# Editing a nanobody against an IraD/Gp25-like protein

A phenylalanine on a loop is the landmark of this site on the target, an IraD/Gp25-like domain-containing protein. Every structure here is a prediction, and each statement about binding is drawn from those models, not from measurement.

Target sequence: MVTDANKETLGTGWSFPLRIDGRGGISTSRYDADIQESIRIILGTAKGERRMRPHFGCDIHTLIFAPNNATTWGLAAHYVEEALGWWEPRINVTEIDPQPDPEDASRLLINIKYVIKATNDARNLVYPFYLLPGRA

Starting nanobody: QVQLVESGGGLVQAGGSLRLSCAASGFTVSSNSFGWYRQAPGKQRELVAAILTNGRLLYADFVEGRFTISRGNAKNTVYLQMNSLSVEDTAVYYCATILRGGDFLYAPYWGQGTQVTVSS

In silico complex, binder last:
Amino acid sequence: MVTDANKETLGTGWSFPLRIDGRGGISTSRYDADIQESIRIILGTAKGERRMRPHFGCDIHTLIFAPNNATTWGLAAHYVEEALGWWEPRINVTEIDPQPDPEDASRLLINIKYVIKATNDARNLVYPFYLLPGRA
Amino acid sequence: QVQLVESGGGLVQAGGSLRLSCAASGFTVSSNSFGWYRQAPGKQRELVAAILTNGRLLYADFVEGRFTISRGNAKNTVYLQMNSLSVEDTAVYYCATILRGGDFLYAPYWGQGTQVTVSS
Repeated sequence: MVTDANKETLGTGWSFPLRIDGRGGISTSRYDADIQESIRIILGTAKGERRMRPHFGCDIHTLIFAPNNATTWGLAAHYVEEALGWWEPRINVTEIDPQPDPEDASRLLINIKYVIKATNDARNLVYPFYLLPGRA
Repeated sequence: QVQLVESGGGLVQAGGSLRLSCAASGFTVSSNSFGWYRQAPGKQRELVAAILTNGRLLYADFVEGRFTISRGNAKNTVYLQMNSLSVEDTAVYYCATILRGGDFLYAPYWGQGTQVTVSS
């Protein structure tokens, strides 16, 4: 009863020496998850928020007061691409597509497509970003 | 529980001044960006002023140097000092912020608004 799904998924599928192969194994899955977490941290950190690393993060947070329009969407895409290029060297970003959320006028859904350099695997992540209302 | 409560609105003659307050509870104002918005009847809500986490200030063009946004960290309050008021400044004023949760996801929070009425 103490054995849970976490141990079950790690059991036999990723034993040595296949961990470093990088193809479809548990090491690849954990590497992928680590990259996704890194992306969320980078995008969720405003530049200047970390006094010891004032350049770390993303300028997208300067847009939280901007109107929800095509100019803002273009700036958001630019800031995301810039931040990931600078702070997440394990990926190549292939597409950034900010779309207004049809269910919430104050939210952008930023679809980020990338390729993991080490495995050449294509991945995507949707990052929700809020804009305070400026224009209805 | 996160709350924003505006106060300080009221009736004032043209040329007068008001100071709006946005008292925050459930989080600290020093670590967050804040915006003051206003909405006049029949008009869209518009940004008046903002203060970013890095201390940068933004003002709408119509403010023309008349308003000042600031933080009062000791009272956990954001202020909007409004001077040289005109009839065109009549509106409901709202403060708003976006807060980050522990998983780097954000959510917006709005106050209930405070009415500012400028008589000629």

Numbering is sequential along each chain. At the start, the target's Phe65 lies among the binder's Ser33, Tyr37, Leu47, Ala50 and Leu52, while the third binding loop, CDR3, reaches the target around Gly44 and from Tyr127 to Leu132. All edits are to the binder, and each variant is made from and compared with the parent sequence, the best design so far.

## p.Thr53Arg and p.Phe104Tyr

What comes of adding a charge to CDR2 and a hydroxyl to CDR3?

The pair is predicted to improve binding and is carried forward. Thr53 has no lasting contact, whereas Arg53 reaches the target's Ala46 and forms a salt bridge with Glu49. Tyr104 keeps phenylalanine's contacts with target Ile41 and Gly44 and its backbone hydrogen bond to Tyr127, and adds Arg40. The binder's Leu58 also meets Phe65. Pairing opposite charges plausibly helps, though this variant cannot separate the edits.

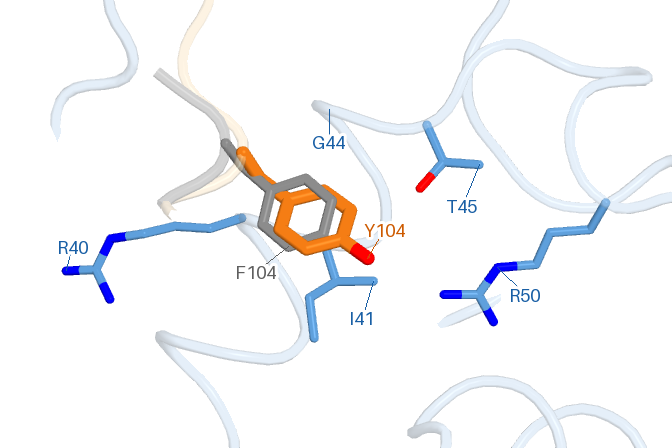
The edit p.Phe104Tyr, with the old side chain gray, the new one orange and target residues, including Arg40, Ile41 and Gly44, blue. Here and below, any dashes link polar atoms that lie close in one sampled model; the text counts only contacts that most of the models share.

## p.Ile98Gln

How does a polar side chain fare at position 98 in CDR3?

It is predicted to impair binding, so isoleucine stays. Gln98 touches the same target residues, Ile64, Tyr130 and Leu132, and adds a hydrogen bond to Tyr130's backbone. The binder's Arg53 gains a hydrogen bond to target His61 but leaves Ala46. Burying an amide among hydrophobic neighbours probably costs more than the new bonds repay.

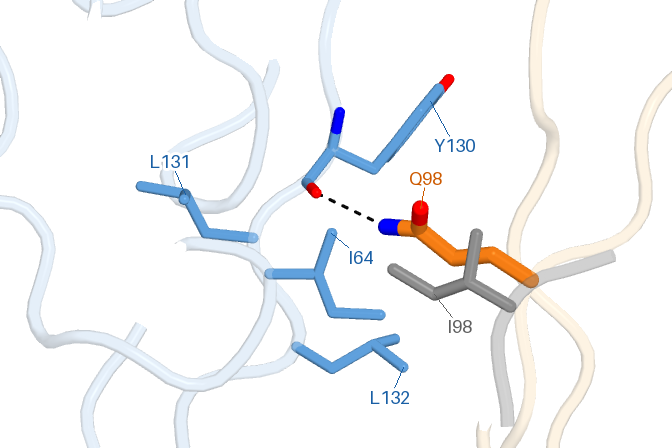
The edit p.Ile98Gln among the target's Ile64, Tyr130 and Leu132.

## p.Ile98Leu, p.Tyr104Phe, p.Ala107Leu and p.Pro108Ala

What happens when these CDR3 positions change together?

The combination is predicted to impair binding and is dropped. Leu98 keeps isoleucine's partners, but Phe104 holds only the target's Arg40. Leu107 finds no stable partner, and Ala108 trades proline's contact with target Tyr130 for a brush with Leu132.

Elsewhere in the binder, Arg100 loses its salt bridge to Glu49 and Tyr106 its packing against Gly44 and His61, although Tyr37 gains Phe65 and Leu52 gains Thr62. Losing the rigid proline may loosen the loop, but no edit can be blamed alone.

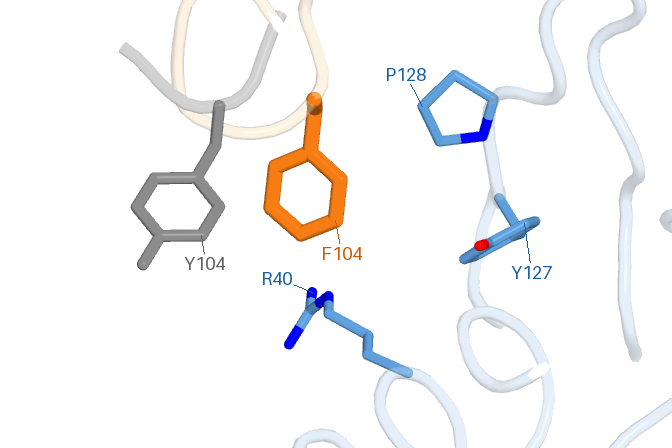
The edit p.Tyr104Phe near target Arg40, Tyr127 and Pro128, with the old binder overlaid on the new pose.

## p.Ile98Leu

What does leucine at position 98 do by itself?

Alone, it is predicted to improve binding, and it joins the parent sequence. Both isomers lie against the target's Ile64, Tyr130 and Leu132, so the contacts do not explain the gain. Leucine branches farther from the backbone and may fit this hydrophobic patch more comfortably.

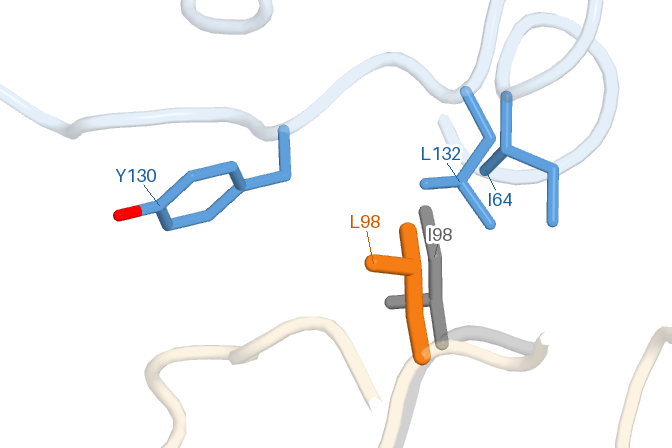
The edit p.Ile98Leu beside the target's Ile64, Tyr130 and Leu132.

## p.Leu105Val and p.Tyr106Gly

What follows from shrinking two neighbours in CDR3?

This variant is predicted to impair binding severely and is set aside. Val105 keeps leucine's contacts with target Tyr127 and Pro128 and adds Tyr130. Gly106 only grazes Tyr130, giving up tyrosine's packing against target Gly44 and His61 and its hydrogen bond to the Gly44 backbone. The missing ring, along with glycine's flexibility, seems the likelier cause.

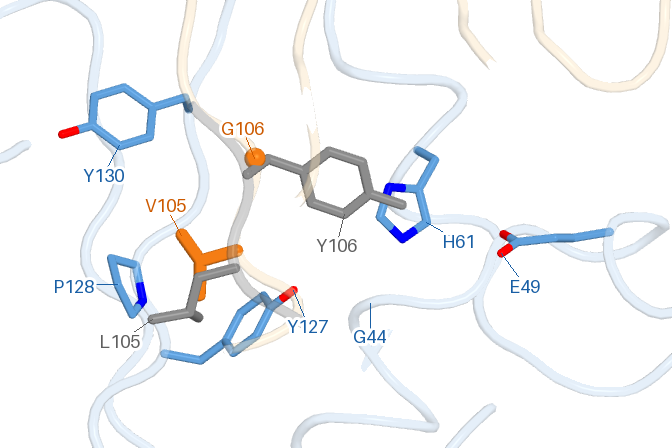
The edits p.Leu105Val and p.Tyr106Gly with target Gly44, His61, Tyr127, Pro128 and Tyr130.

## p.Leu52Tyr

How does an aromatic ring at position 52 in CDR2 compare with leucine?

Tyrosine is predicted to improve binding and is kept. Leu52 contacts only the target's Phe65. Tyr52 retains that contact, rests against Thr62 and hydrogen-bonds to its backbone, while the binder's Ala96 picks up Leu132. A ring tipped with a hydroxyl appears to suit a spot where hydrophobic surface borders accessible backbone.

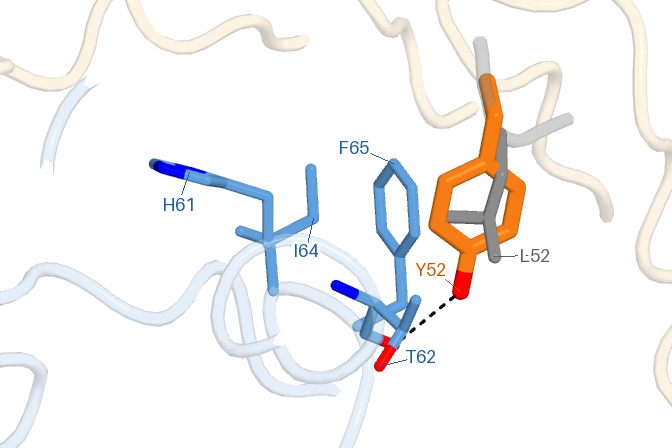
The edit p.Leu52Tyr next to the target's Thr62 and Phe65.

## p.Tyr52Leu, p.Arg53Thr, p.Leu58Val and p.Tyr104Asn

What if positions 52 and 53 revert while 58 in CDR2 and 104 in CDR3 shrink?

These edits are predicted to impair binding greatly, and none is kept. In the parent sequence, Tyr52 meets target Thr62 and Phe65, Arg53 meets Glu49, Leu58 skims Phe65 and Tyr104 covers the helix at Arg40, Ile41 and Gly44. The variant cannot be placed reliably, so its contacts are unknown. It may shed too many supports at once.

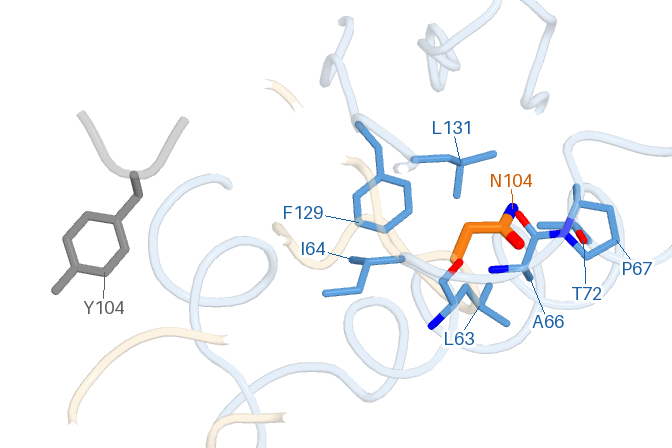
The edit p.Tyr104Asn, with the variant overlaid on the parent's pose and target Leu63, Ile64 and Phe129 drawn.

## p.Tyr52Leu, p.Arg100Pro, p.Tyr104Phe and p.Pro108Ala

What is the effect of relocating a CDR3 proline and replacing two tyrosines?

The set is predicted to impair binding sharply, leaving the parent sequence unchanged. No trustworthy arrangement of the complex emerges. The edits remove the side chains that bond to the target's Thr62 (Tyr52), pair with its Glu49 (Arg100) and lean on its Tyr130 (Pro108), along with Tyr104's hydroxyl. Because proline restricts the backbone, moving it could also reshape the loop.

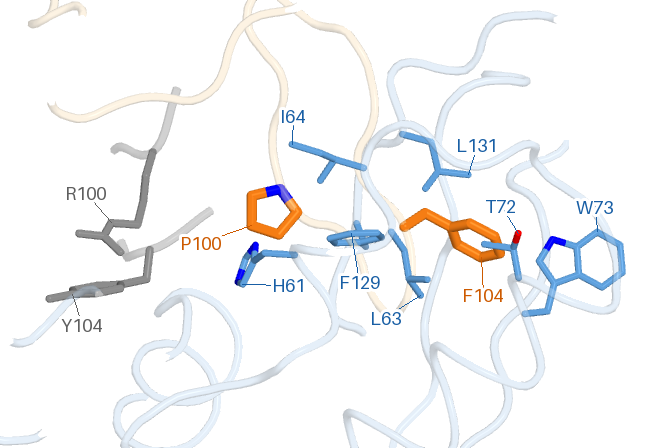
The edits p.Tyr104Phe and p.Arg100Pro, with the variant overlaid on the parent's pose and target His61, Leu63 and Ile64 drawn.

## p.Phe34Val and p.Tyr52Thr

How do small, branched residues fare in place of rings in CDR1 and CDR2?

They are predicted to impair binding, and both rings stay. Position 34 hardly reaches the target's Phe65 in either form. Thr52 loses tyrosine's packing and hydrogen bond with target Thr62 and merely skims Phe65, and the binder's Tyr37 loses Gly134. Threonine is probably too short, though Val34 might also disturb the nanobody's own packing.

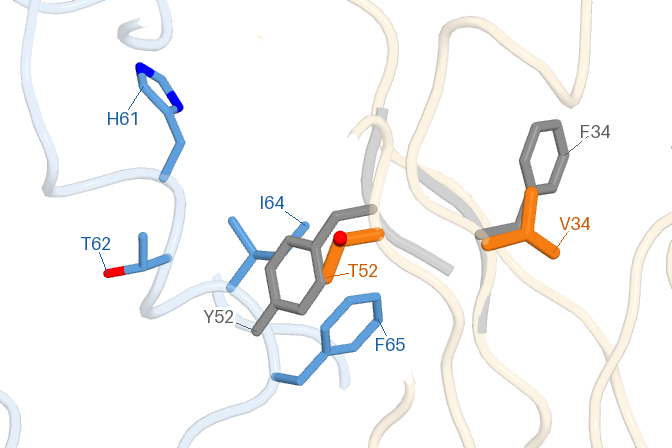
The edits p.Tyr52Thr and p.Phe34Val with the target's Thr62 and Phe65.

## p.Leu58Ile, p.Leu105Val, p.Tyr106His and p.Ala107Leu

What results from histidine at 106 alongside three aliphatic swaps?

Together they are predicted to improve binding, and all enter the parent sequence. Ile58 and Leu107 turn glancing touches into packing against the target's Phe65 and Tyr130, respectively. Val105 keeps target Tyr127 and Pro128 and adds Tyr130. His106 preserves tyrosine's contacts with Gly44 and His61, including the hydrogen bond to the Gly44 backbone.

Fuller coverage of the target's aromatic rings may account for the gain. Val105's presence here also points to Gly106 as the earlier problem.

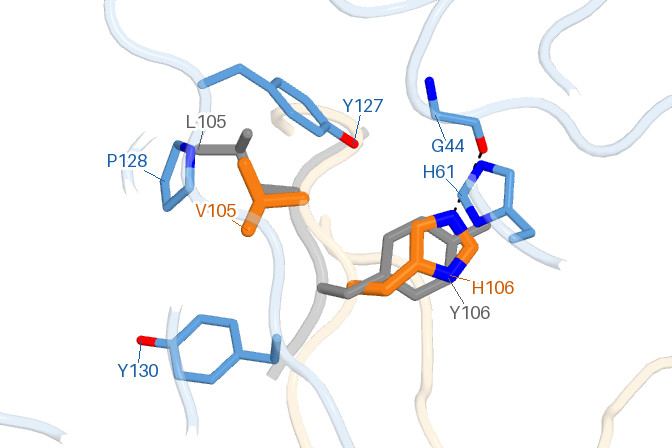
The edits p.Tyr106His and p.Leu105Val among target Gly44, His61, Tyr127, Pro128 and Tyr130.

## p.Val105Ile

Does an extra carbon at position 105 in CDR3 matter?

Predicted binding is essentially unchanged, so valine remains. Ile105 keeps the target's Pro128 but loses Tyr127 and Tyr130, which suggests that those contacts contribute little from this position.

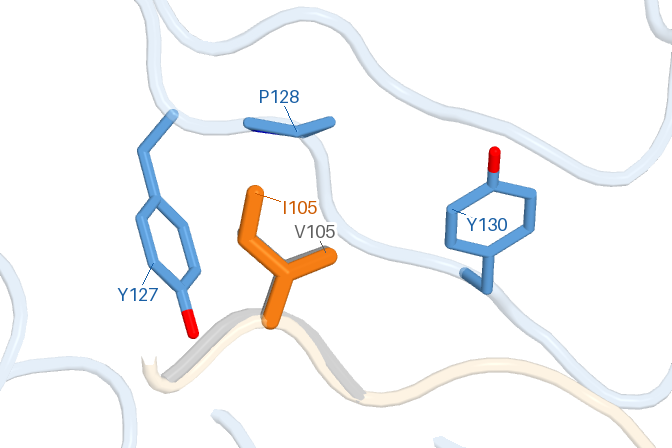
The edit p.Val105Ile beside the target's Tyr127, Pro128 and Tyr130.

## p.Phe34Tyr and p.Pro108Trp

What do a hydroxyl in CDR1 and a tryptophan in CDR3 bring?

The pair is predicted to impair binding heavily and is discarded. Tyr34, like phenylalanine, scarcely meets target Phe65. Trp108 leaves proline's partner, Tyr130, for Phe65, Leu131 and Leu132. Meanwhile, the binder's Ala96 and Leu98 lose Leu132, and Val105 loses Tyr127. The bulky indole seems to displace existing packing, although an effect of Tyr34 cannot be excluded.

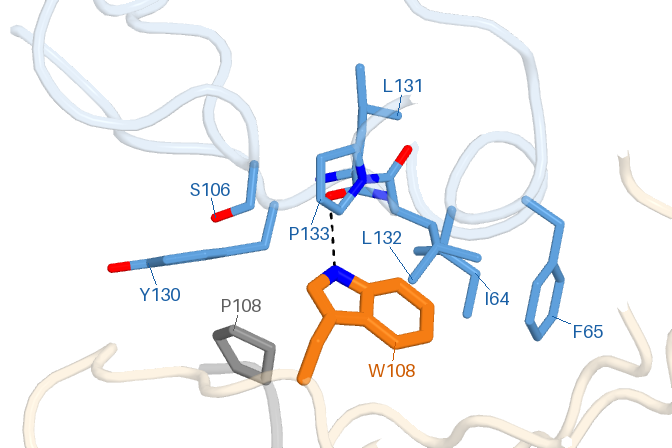
The edit p.Pro108Trp with the target's Phe65, Tyr130, Leu131 and Leu132.

## p.Gly35Leu and p.Leu98Ile

What if position 35 in CDR1 gains a side chain and 98 returns to isoleucine?

This is predicted to impair binding strongly, and the parent sequence stands. Gly35 only brushes target Phe65, whereas Leu35 presses against Phe65 and Leu132. Position 98 keeps Ile64 and Leu132. However, the binder shifts on the target: its Tyr37 and Trp110 lose Leu132, and its Val105 loses Tyr127. Since earlier parents accommodate Ile98, Leu35 acting as a wedge is the likelier main cause.

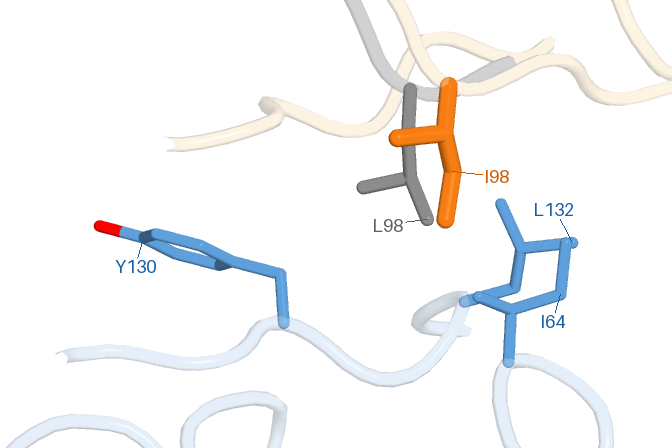
The edit p.Leu98Ile near the target's Ile64, Tyr130 and Leu132.

## p.Phe34Trp, p.Tyr52Met, p.Thr97Leu and p.Leu98Val

How do hydrophobic swaps across all three binding loops turn out?

They are predicted to impair binding by a wide margin and are not kept. Met52 touches target Ile64 and Phe65 but lacks tyrosine's hold on Thr62. Trp34 stays at the fringe of Phe65, Leu97 loses threonine's faint touch on Leu132, and Val98 retains Ile64 and Leu132. The binder's Ser33 loses Phe65 while Pro108 gains Leu132. The lost hydrogen bond may contribute, but the contacts do not fully explain so large a drop.

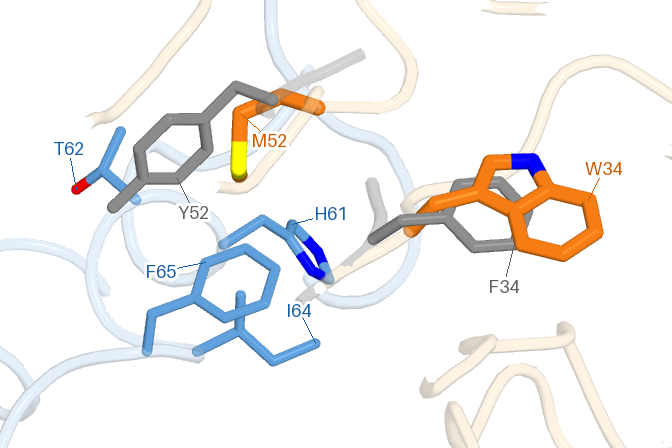
The edits p.Tyr52Met and p.Phe34Trp with target Thr62, Ile64 and Phe65.

## p.Tyr104Phe

What changes when only the hydroxyl at position 104 is removed?

Binding is predicted to stay about level, and tyrosine is retained. Phe104 loses target Gly44 but keeps Arg40, Ile41 and the backbone hydrogen bond to Tyr127. The hydroxyl thus looks dispensable, hinting that Arg53 matters more in the first variant.

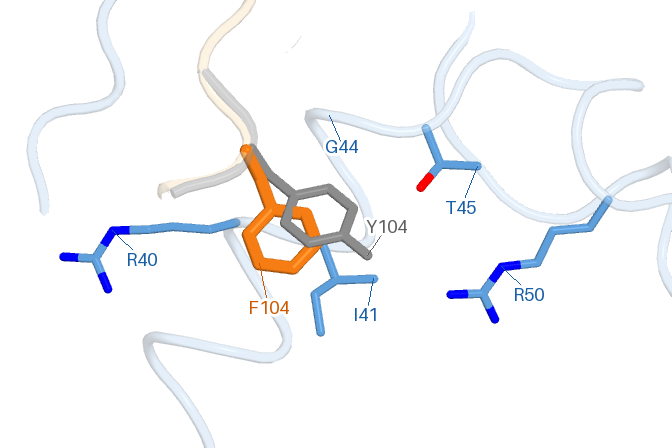
The edit p.Tyr104Phe beside the target's Arg40, Ile41 and Gly44.

## p.Gly35Glu

How does an acidic residue fare at position 35 in CDR1?

Glutamate is predicted to impair binding drastically, so glycine stays. Gly35 lightly touches the target's Phe65, while the variant yields no dependable placement. As with leucine, there is probably too little room, and burying a charge beside a hydrophobic ring would add to the cost.

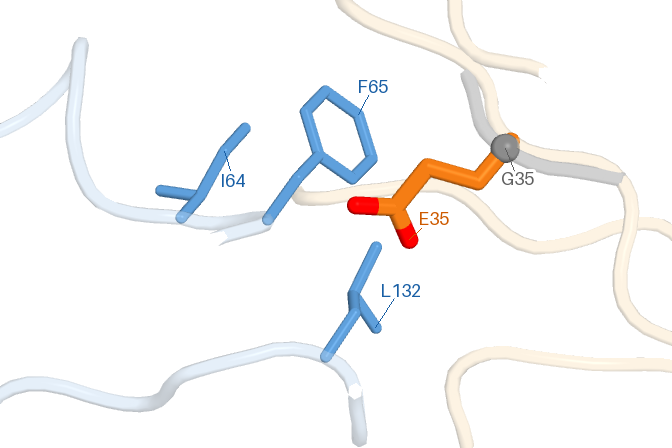
The edit p.Gly35Glu, with the variant overlaid on the parent's pose near target Ile64, Phe65 and Leu132.

## The resulting design

The best design carries p.Leu52Tyr, p.Thr53Arg, p.Leu58Ile, p.Ile98Leu, p.Phe104Tyr, p.Leu105Val, p.Tyr106His and p.Ala107Leu. Together these are predicted to improve binding greatly over the start, with a confidently modelled interface.

Final nanobody: QVQLVESGGGLVQAGGSLRLSCAASGFTVSSNSFGWYRQAPGKQRELVAAIYRNGRLIYADFVEGRFTISRGNAKNTVYLQMNSLSVEDTAVYYCATLLRGGDYVHLPYWGQGTQVTVSS

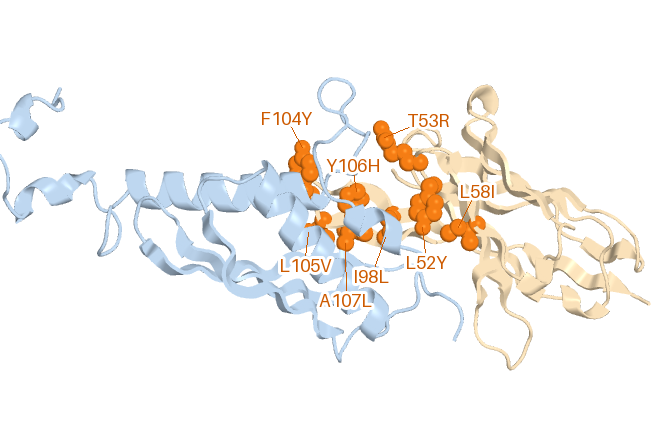
The whole final complex, with the target pale blue, the binder pale orange and side chains that differ from the start as orange spheres.

## What does this target want from a binder?

The predictions favor enclosing the target's Phe65 with the binder's Ser33, Leu47, Ala50, Ile58 and Tyr52, whose length and polar tip also suit the Thr62 backbone. Around target Leu132 they favor nonpolar surfaces from Tyr37, Ala96, Trp110 and position 98, where leucine outdoes isoleucine and glutamine falls behind.

Along the rest of CDR3, they favor an aromatic ring at 104 against the target's Arg40 and Ile41, a hydrogen-bonding ring at 106 beside Gly44 and His61, and aliphatic residues at 105 and 107, with Pro108, over Pro128 and Tyr130. Arginines at 53 and 100 complement the target's acidic Glu49.

The predictions argue against adding a side chain at Gly35. Variants that strip the ring from 52 or 106, or replace Phe34 or Pro108, also fare poorly, although those edits always come with others. An added contact appears most useful when the surrounding packing stays intact.